The target is the Sushi domain of human mannan-binding lectin serine protease 1.

Target sequence: VDCRAPGELEHGLITFSTRNNLTTYKSEIKYSCQEPYYKMLNNNTGIYTCSAQGVWMNKVLGRSLPTCLP

Starting nanobody, numbered sequentially along the chain: EVQLVESGGGLVQAGGSLRLSCAASGFTSGIHDRDWYRQAPGKQRVVVASIWRGGSTYYSNSVKGRFTISRDNAKNTVYLQMNSLKPEDTAVYYCAAIEYLHGGRLKIYWGQGTQVTVSS

This is the structural model for those sequences.
Amino acid sequence: VDCRAPGELEHGLITFSTRNNLTTYKSEIKYSCQEPYYKMLNNNTGIYTCSAQGVWMNKVLGRSLPTCLP
Amino acid sequence: EVQLVESGGGLVQAGGSLRLSCAASGFTSGIHDRDWYRQAPGKQRVVVASIWRGGSTYYSNSVKGRFTISRDNAKNTVYLQMNSLKPEDTAVYYCAAIEYLHGGRLKIYWGQGTQVTVSS
Repeated sequence: VDCRAPGELEHGLITFSTRNNLTTYKSEIKYSCQEPYYKMLNNNTGIYTCSAQGVWMNKVLGRSLPTCLP
Repeated sequence: EVQLVESGGGLVQAGGSLRLSCAASGFTSGIHDRDWYRQAPGKQRVVVASIWRGGSTYYSNSVKGRFTISRDNAKNTVYLQMNSLKPEDTAVYYCAAIEYLHGGRLKIYWGQGTQVTVSS
């Protein structure tokens, strides 16, 4: 199962947990906001895991992306 | 115009059951992935359950074993059967429909929400 490239986050950045930028099942990414100008709404961890259904999932936000606010 | 309309919310005693419905209209084609979220007073909106076009499901840990998501494609409607309700389940419940765009982006359509209140 491959979740493919994660969606871009407005005012944000994506970090892969591995050097190989894996996007397959159980791979993990982290969204962060472009500091110091933006910060994560509700201090969400930004952590998304590639699910068995081929969709990046956050434990709180599901498939919804987090929000970076000024 | 895409519209999602939730119904079936209300007041129920702890331990009781409730069934939410979400009817969708205005999509031009296809069967879409569907989600339920909830938002308790003073808290962020969080995922509750998801169902994919192919029928696979996801449940948050807080509802797994108690809630069941299902769909009726002929009516373009998704359901959330909520059993063994707890006061912690009190929230506005929102349904969502997912449109996959080019480049791996998602567009999420939201309903207006339906209030569920679970009394102790």

Every structure and outcome here is a computed prediction, untested by experiment.

What does H32N+W52F+L106N do to the nanobody, whose W52 rests against target Q53, V55 and R63, whose L106 also meets R63, and whose H32 has no steady partner? It probably destabilizes the predicted complex, so the starting design remains the parent, the one each candidate is built from and compared with. The candidate cannot be placed reliably on the target, which leaves the cause open.

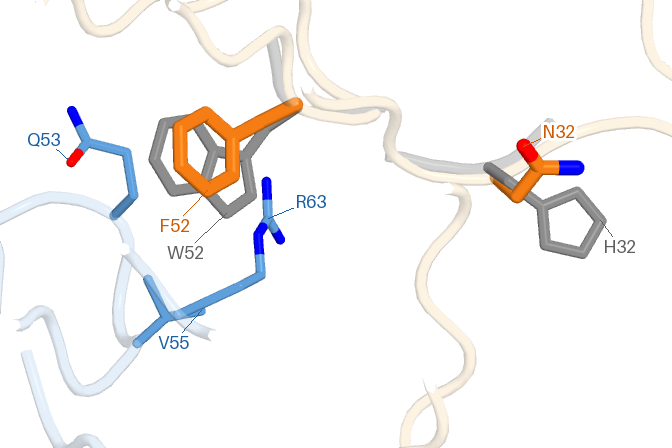
W52F and H32N with target Q53, V55 and R63, showing old side chains in gray, new ones in orange and the target in blue. These views use one predicted model apiece and draw its polar contacts as dashes; the text goes by what most predictions agree on, which may be fewer bonds.

How about D33Q+S56I, where binder D33 in CDR1 forms a salt bridge with target R63 and binder S56 in CDR2 touches target Q53? This pair is predicted to destabilize the complex. No dependable pose emerges, and either the lost charge or the bulkier side chain at 56 could be responsible.

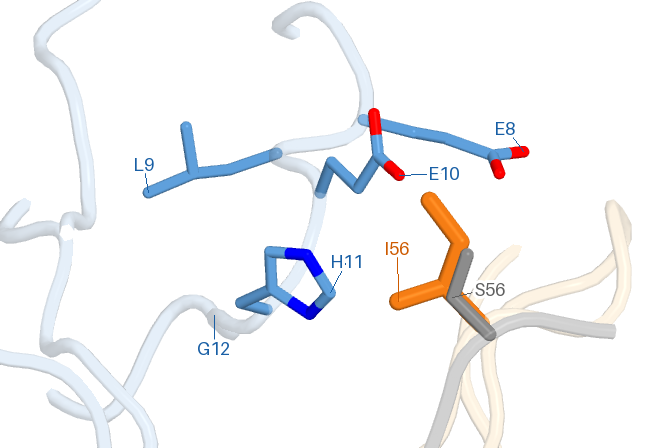
S56I with target E8, L9, E10, H11 and G12, the parent overlaid on the candidate.

Binder Y100 in CDR3 hydrogen-bonds to target R63, while binder G104 has no steady contact. What if both change along with the packing tryptophan, in W52Y+Y100W+G104N? The prediction is a less stable complex, with uncertain geometry. Losing the hydroxyl of Y100 may contribute, but that replacement is not tested alone.

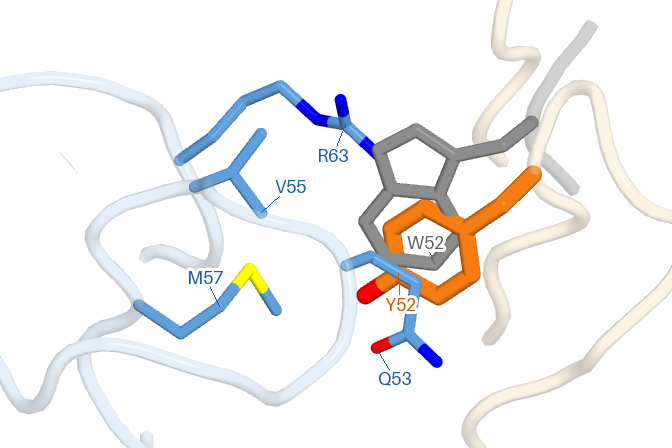
W52Y with target Q53, V55, M57 and R63.

Binder I98 lies against target R63, the arginine that binder D33 pairs with. What comes of moving the negative charge from 33 to 98, through D33Q+I98E? The move is predicted to destabilize the complex. Without a trustworthy pose, we cannot tell whether the glutamate even reaches the arginine.

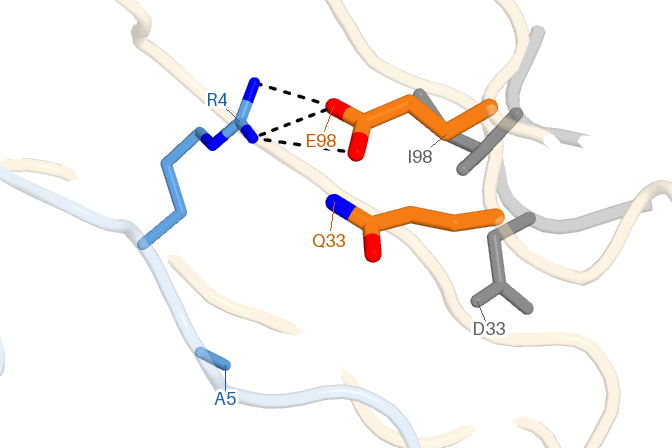
D33Q and I98E with target R4 and A5, the parent overlaid on the candidate.

What would you expect from I31S+W52Y+L101S, which shrinks the ring facing target Q53, V55 and R63 and replaces two hydrophobic residues that lack steady contacts? Predicted stability is about unchanged, and the parent stays. Tyrosine seems tolerable at 52 in this company, although its contacts are unresolved.

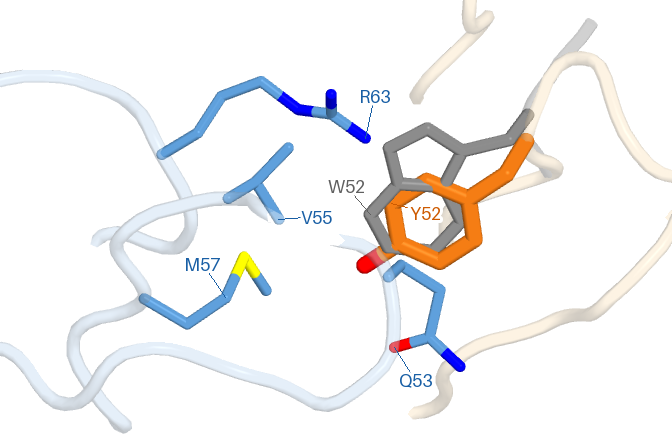
W52Y with target Q53, V55, M57 and R63.

And W52F+L101R+L106Q, which alters the same ring, the contact-free L101, and the leucine resting on target R63? This candidate is predicted to stabilize the complex slightly, and it becomes the parent. Binder F52 keeps target Q53 and V55, binder Q106 only grazes R63, and binder R101 finds no steady partner. Phenylalanine appears large enough for this patch, but the contacts do not explain the gain.

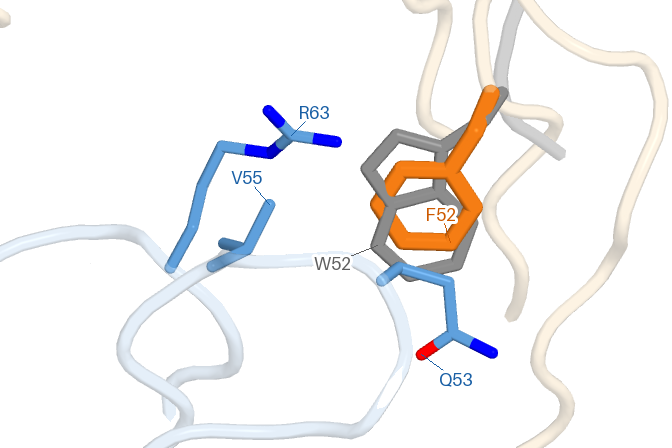
W52F with target Q53, V55 and R63.

Now take D33E+F52L+Q106T. What follows from lengthening the acid paired with target R63, removing the ring on target Q53 and V55, and shortening the residue that brushes R63? A large destabilization is predicted, with no reliable pose. Leucine may cover the patch less well than a flat ring, though the other replacements could matter as much.

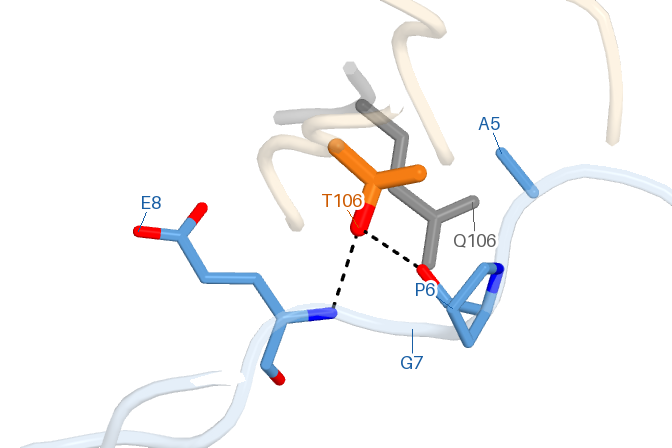
Q106T with target A5, P6, G7 and E8, the parent overlaid on the candidate.

How does F52S+S56N+Q106Y fare, given that binder F52 covers target Q53 and V55, while binder S56 and Q106 lightly touch target Q53 and R63 respectively? It is predicted to destabilize the complex greatly. The new contacts are uncertain, but serine plausibly leaves bare much of the surface that the ring covers.

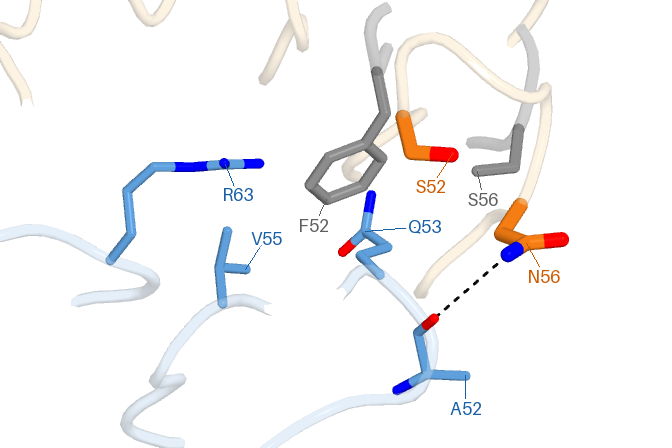
F52S and S56N with target A52, Q53, V55 and R63.

Target R63 forms a salt bridge with binder D35, brushes binder Q106 and leans on binder I108. What happens under D35R+Q106W+I108N? The modelled complex is far less stable, and its arrangement is unclear. Putting a positive charge where an acid meets the target's arginine is a likely cause, though it is not isolated here.

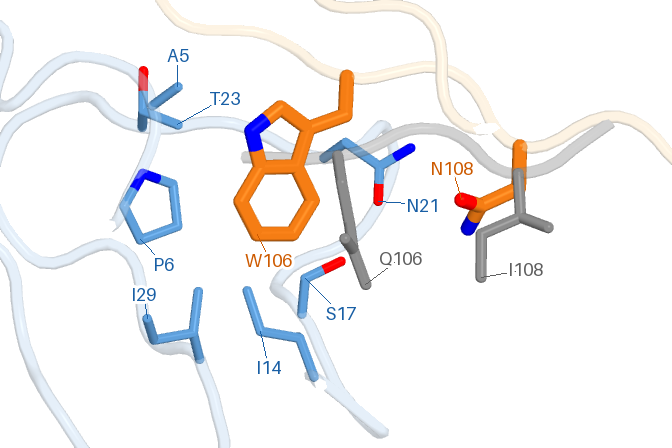
Q106W and I108N with target A5, P6, I14, S17, N21, T23 and I29, the parent overlaid on the candidate.

What about D33G+I98W+I108D, which replaces the other aspartate paired with target R63 and two isoleucines packed against it? These replacements are predicted to stabilize the complex, and all three pass into the new parent. Binder G33 has no steady contact, W98 lies against target V55 and R63, and D108 forms a salt bridge with R63. Elsewhere, binder Y37 gains a hydrogen bond to target S64, and binder Q106 bonds to the side chain and backbone of R63, while binder Y100 loses its bond to that arginine. The new salt bridge, the larger ring or the room left by glycine could each account for the gain.

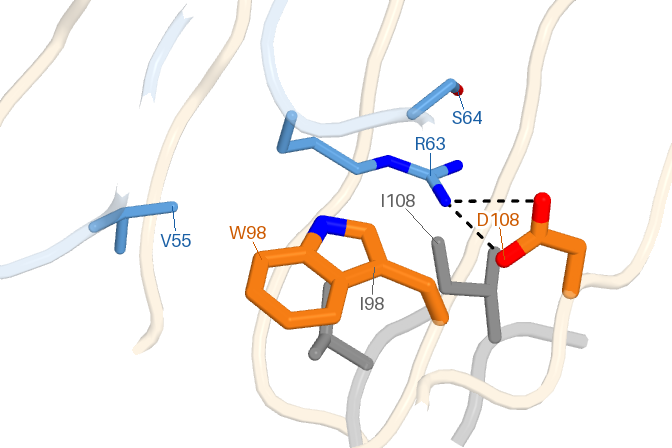
I98W and I108D with target V55, R63 and S64.

Suppose the isoleucines return, in W98I+D108I. What is the effect of giving up the tryptophan on target V55 and R63, together with that salt bridge to R63? The complex is predicted to be stabilized further, making this candidate the parent. Both isoleucines touch target S64, and I98 also meets R63. The backbone of binder H32 now hydrogen-bonds to R63, binder D35 packs against it, and binder Q44 reaches target V60, although Q106 loses its bond to the arginine's side chain.

This parent differs from the one before the last only by D33G, so the glycine earns the net gain of both steps. A reasonable inference is that removing the side chain lets target R63 settle against the CDR1 backbone and D35.

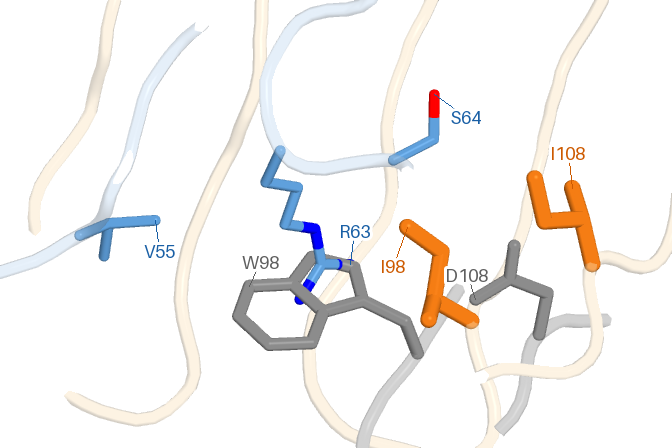
W98I and D108I with target V55, R63 and S64.

Binder G103 now shares a backbone hydrogen bond with target E8, and binder Q106 bonds to the backbone of target R63 and L65 while touching S64 and L65. Where does G103S+Q106F lead? It leads to a large predicted destabilization and no dependable pose. Phenylalanine cannot make glutamine's side-chain hydrogen bonds, and serine may restrict a loop shape that glycine allows.

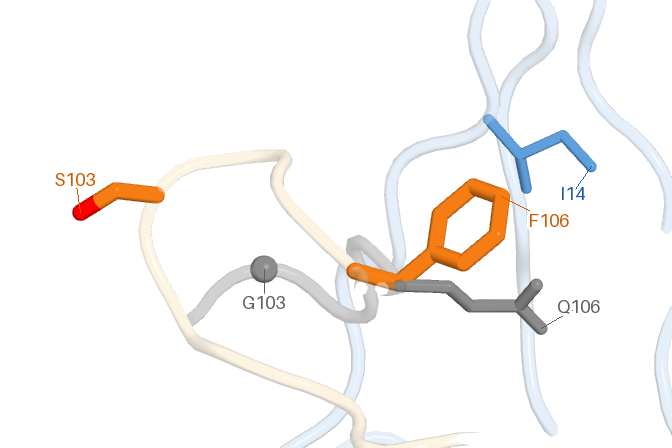
Q106F and G103S with target I14, the parent overlaid on the candidate.

What do you make of F52N+G104V, with binder F52 lying on target Q53, V55 and R63, and binder G104 skimming target G7, E8 and L65? Predicted stability falls sharply. The placement is too uncertain to read, but losing the aromatic surface and crowding CDR3 with a branched side chain are both plausible causes.

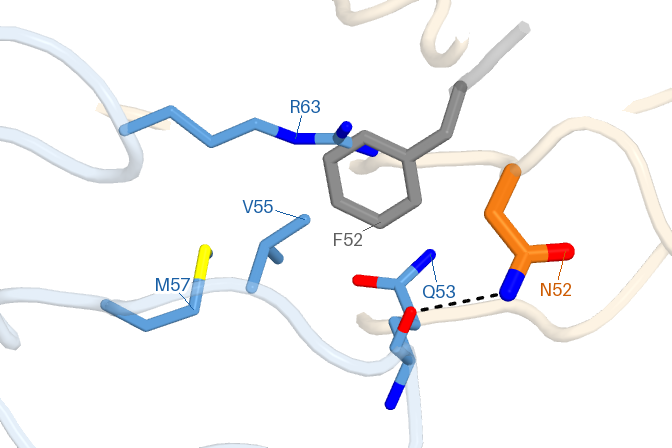
F52N with target Q53, V55, M57 and R63.

F52Y+I98Q+G104T changes those same two positions, along with the isoleucine against target R63 and S64. Which way does it go? It is predicted to destabilize the complex severely, again without a clear pose. Since tyrosine at 52 appears in an earlier neutral candidate, suspicion leans toward the polar residue at 98 or the lost glycine at 104.

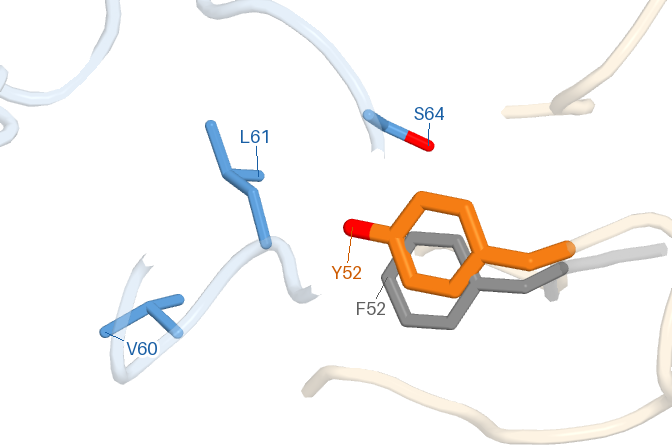
F52Y with target V60, L61 and S64, the parent overlaid on the candidate.

Binder H32 bonds to target R63 through its backbone, binder G33 just brushes that arginine, and binder S56 rests on target Q53. What does H32N+G33D+S56T bring? The prediction is a far less stable complex, so the parent stays. Binder D33 regains its packing and salt bridge with R63, and the backbone of binder I51 gains a bond to it. However, N32 has no steady contact and T56 scarcely reaches Q53. Binder Q44, Y100 and G103 also lose their contacts with target V60, R63 and E8 respectively. The aspartate may hold the arginine in a position that costs contacts elsewhere, which fits the benefit of D33G, though the other replacements may share the blame.

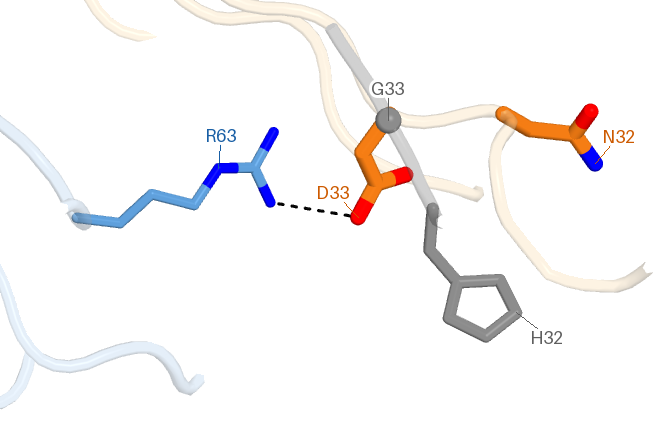
G33D and H32N with target R63.

The best design overall carries D33G+W52F+L101R+L106Q. It is predicted to form a far more stable complex than the starting nanobody, with moderate confidence in the modelled interface.

Final sequence: EVQLVESGGGLVQAGGSLRLSCAASGFTSGIHGRDWYRQAPGKQRVVVASIFRGGSTYYSNSVKGRFTISRDNAKNTVYLQMNSLKPEDTAVYYCAAIEYRHGGRQKIYWGQGTQVTVSS

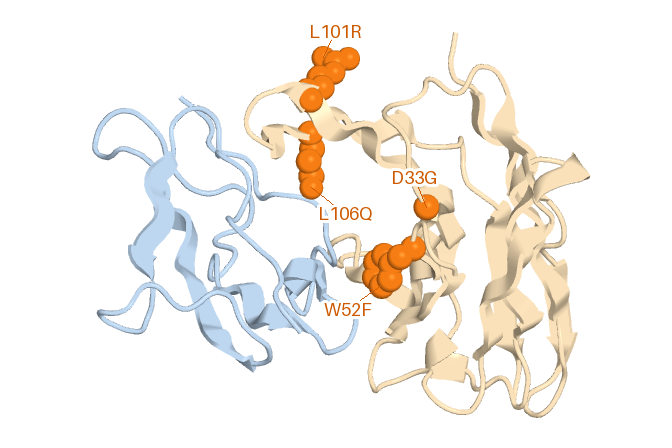
The whole final complex, with the target in pale blue, the binder in pale orange and side chains that differ from the start as orange spheres.

So what does this target want from a binder? The predictions favor a roomy site for target R63, with an acid at binder position 35, glycine at 33, and hydrogen bonds from Y100 and the backbone of H32. They favor isoleucines at binder positions 98 and 108 against target S64, an aromatic ring at 52 over target Q53 and V55, and glutamine at 106 to bond with the target's backbone. Of these preferences, only the glycine is isolated by a comparison.

Around that center, the best model sets framework residues Y37, Q44, V46 and V47 along target V60 to G62, and binder Y58 against target M57. Binder G103 and R105 hold target E8 through a backbone bond and a salt bridge. The predictions disfavor candidates that put a positive charge at binder position 35, remove the ring at 52, enlarge S56 or replace the glycines at 103 and 104. They also caution against adding acids around target R63 simply to gain another salt bridge.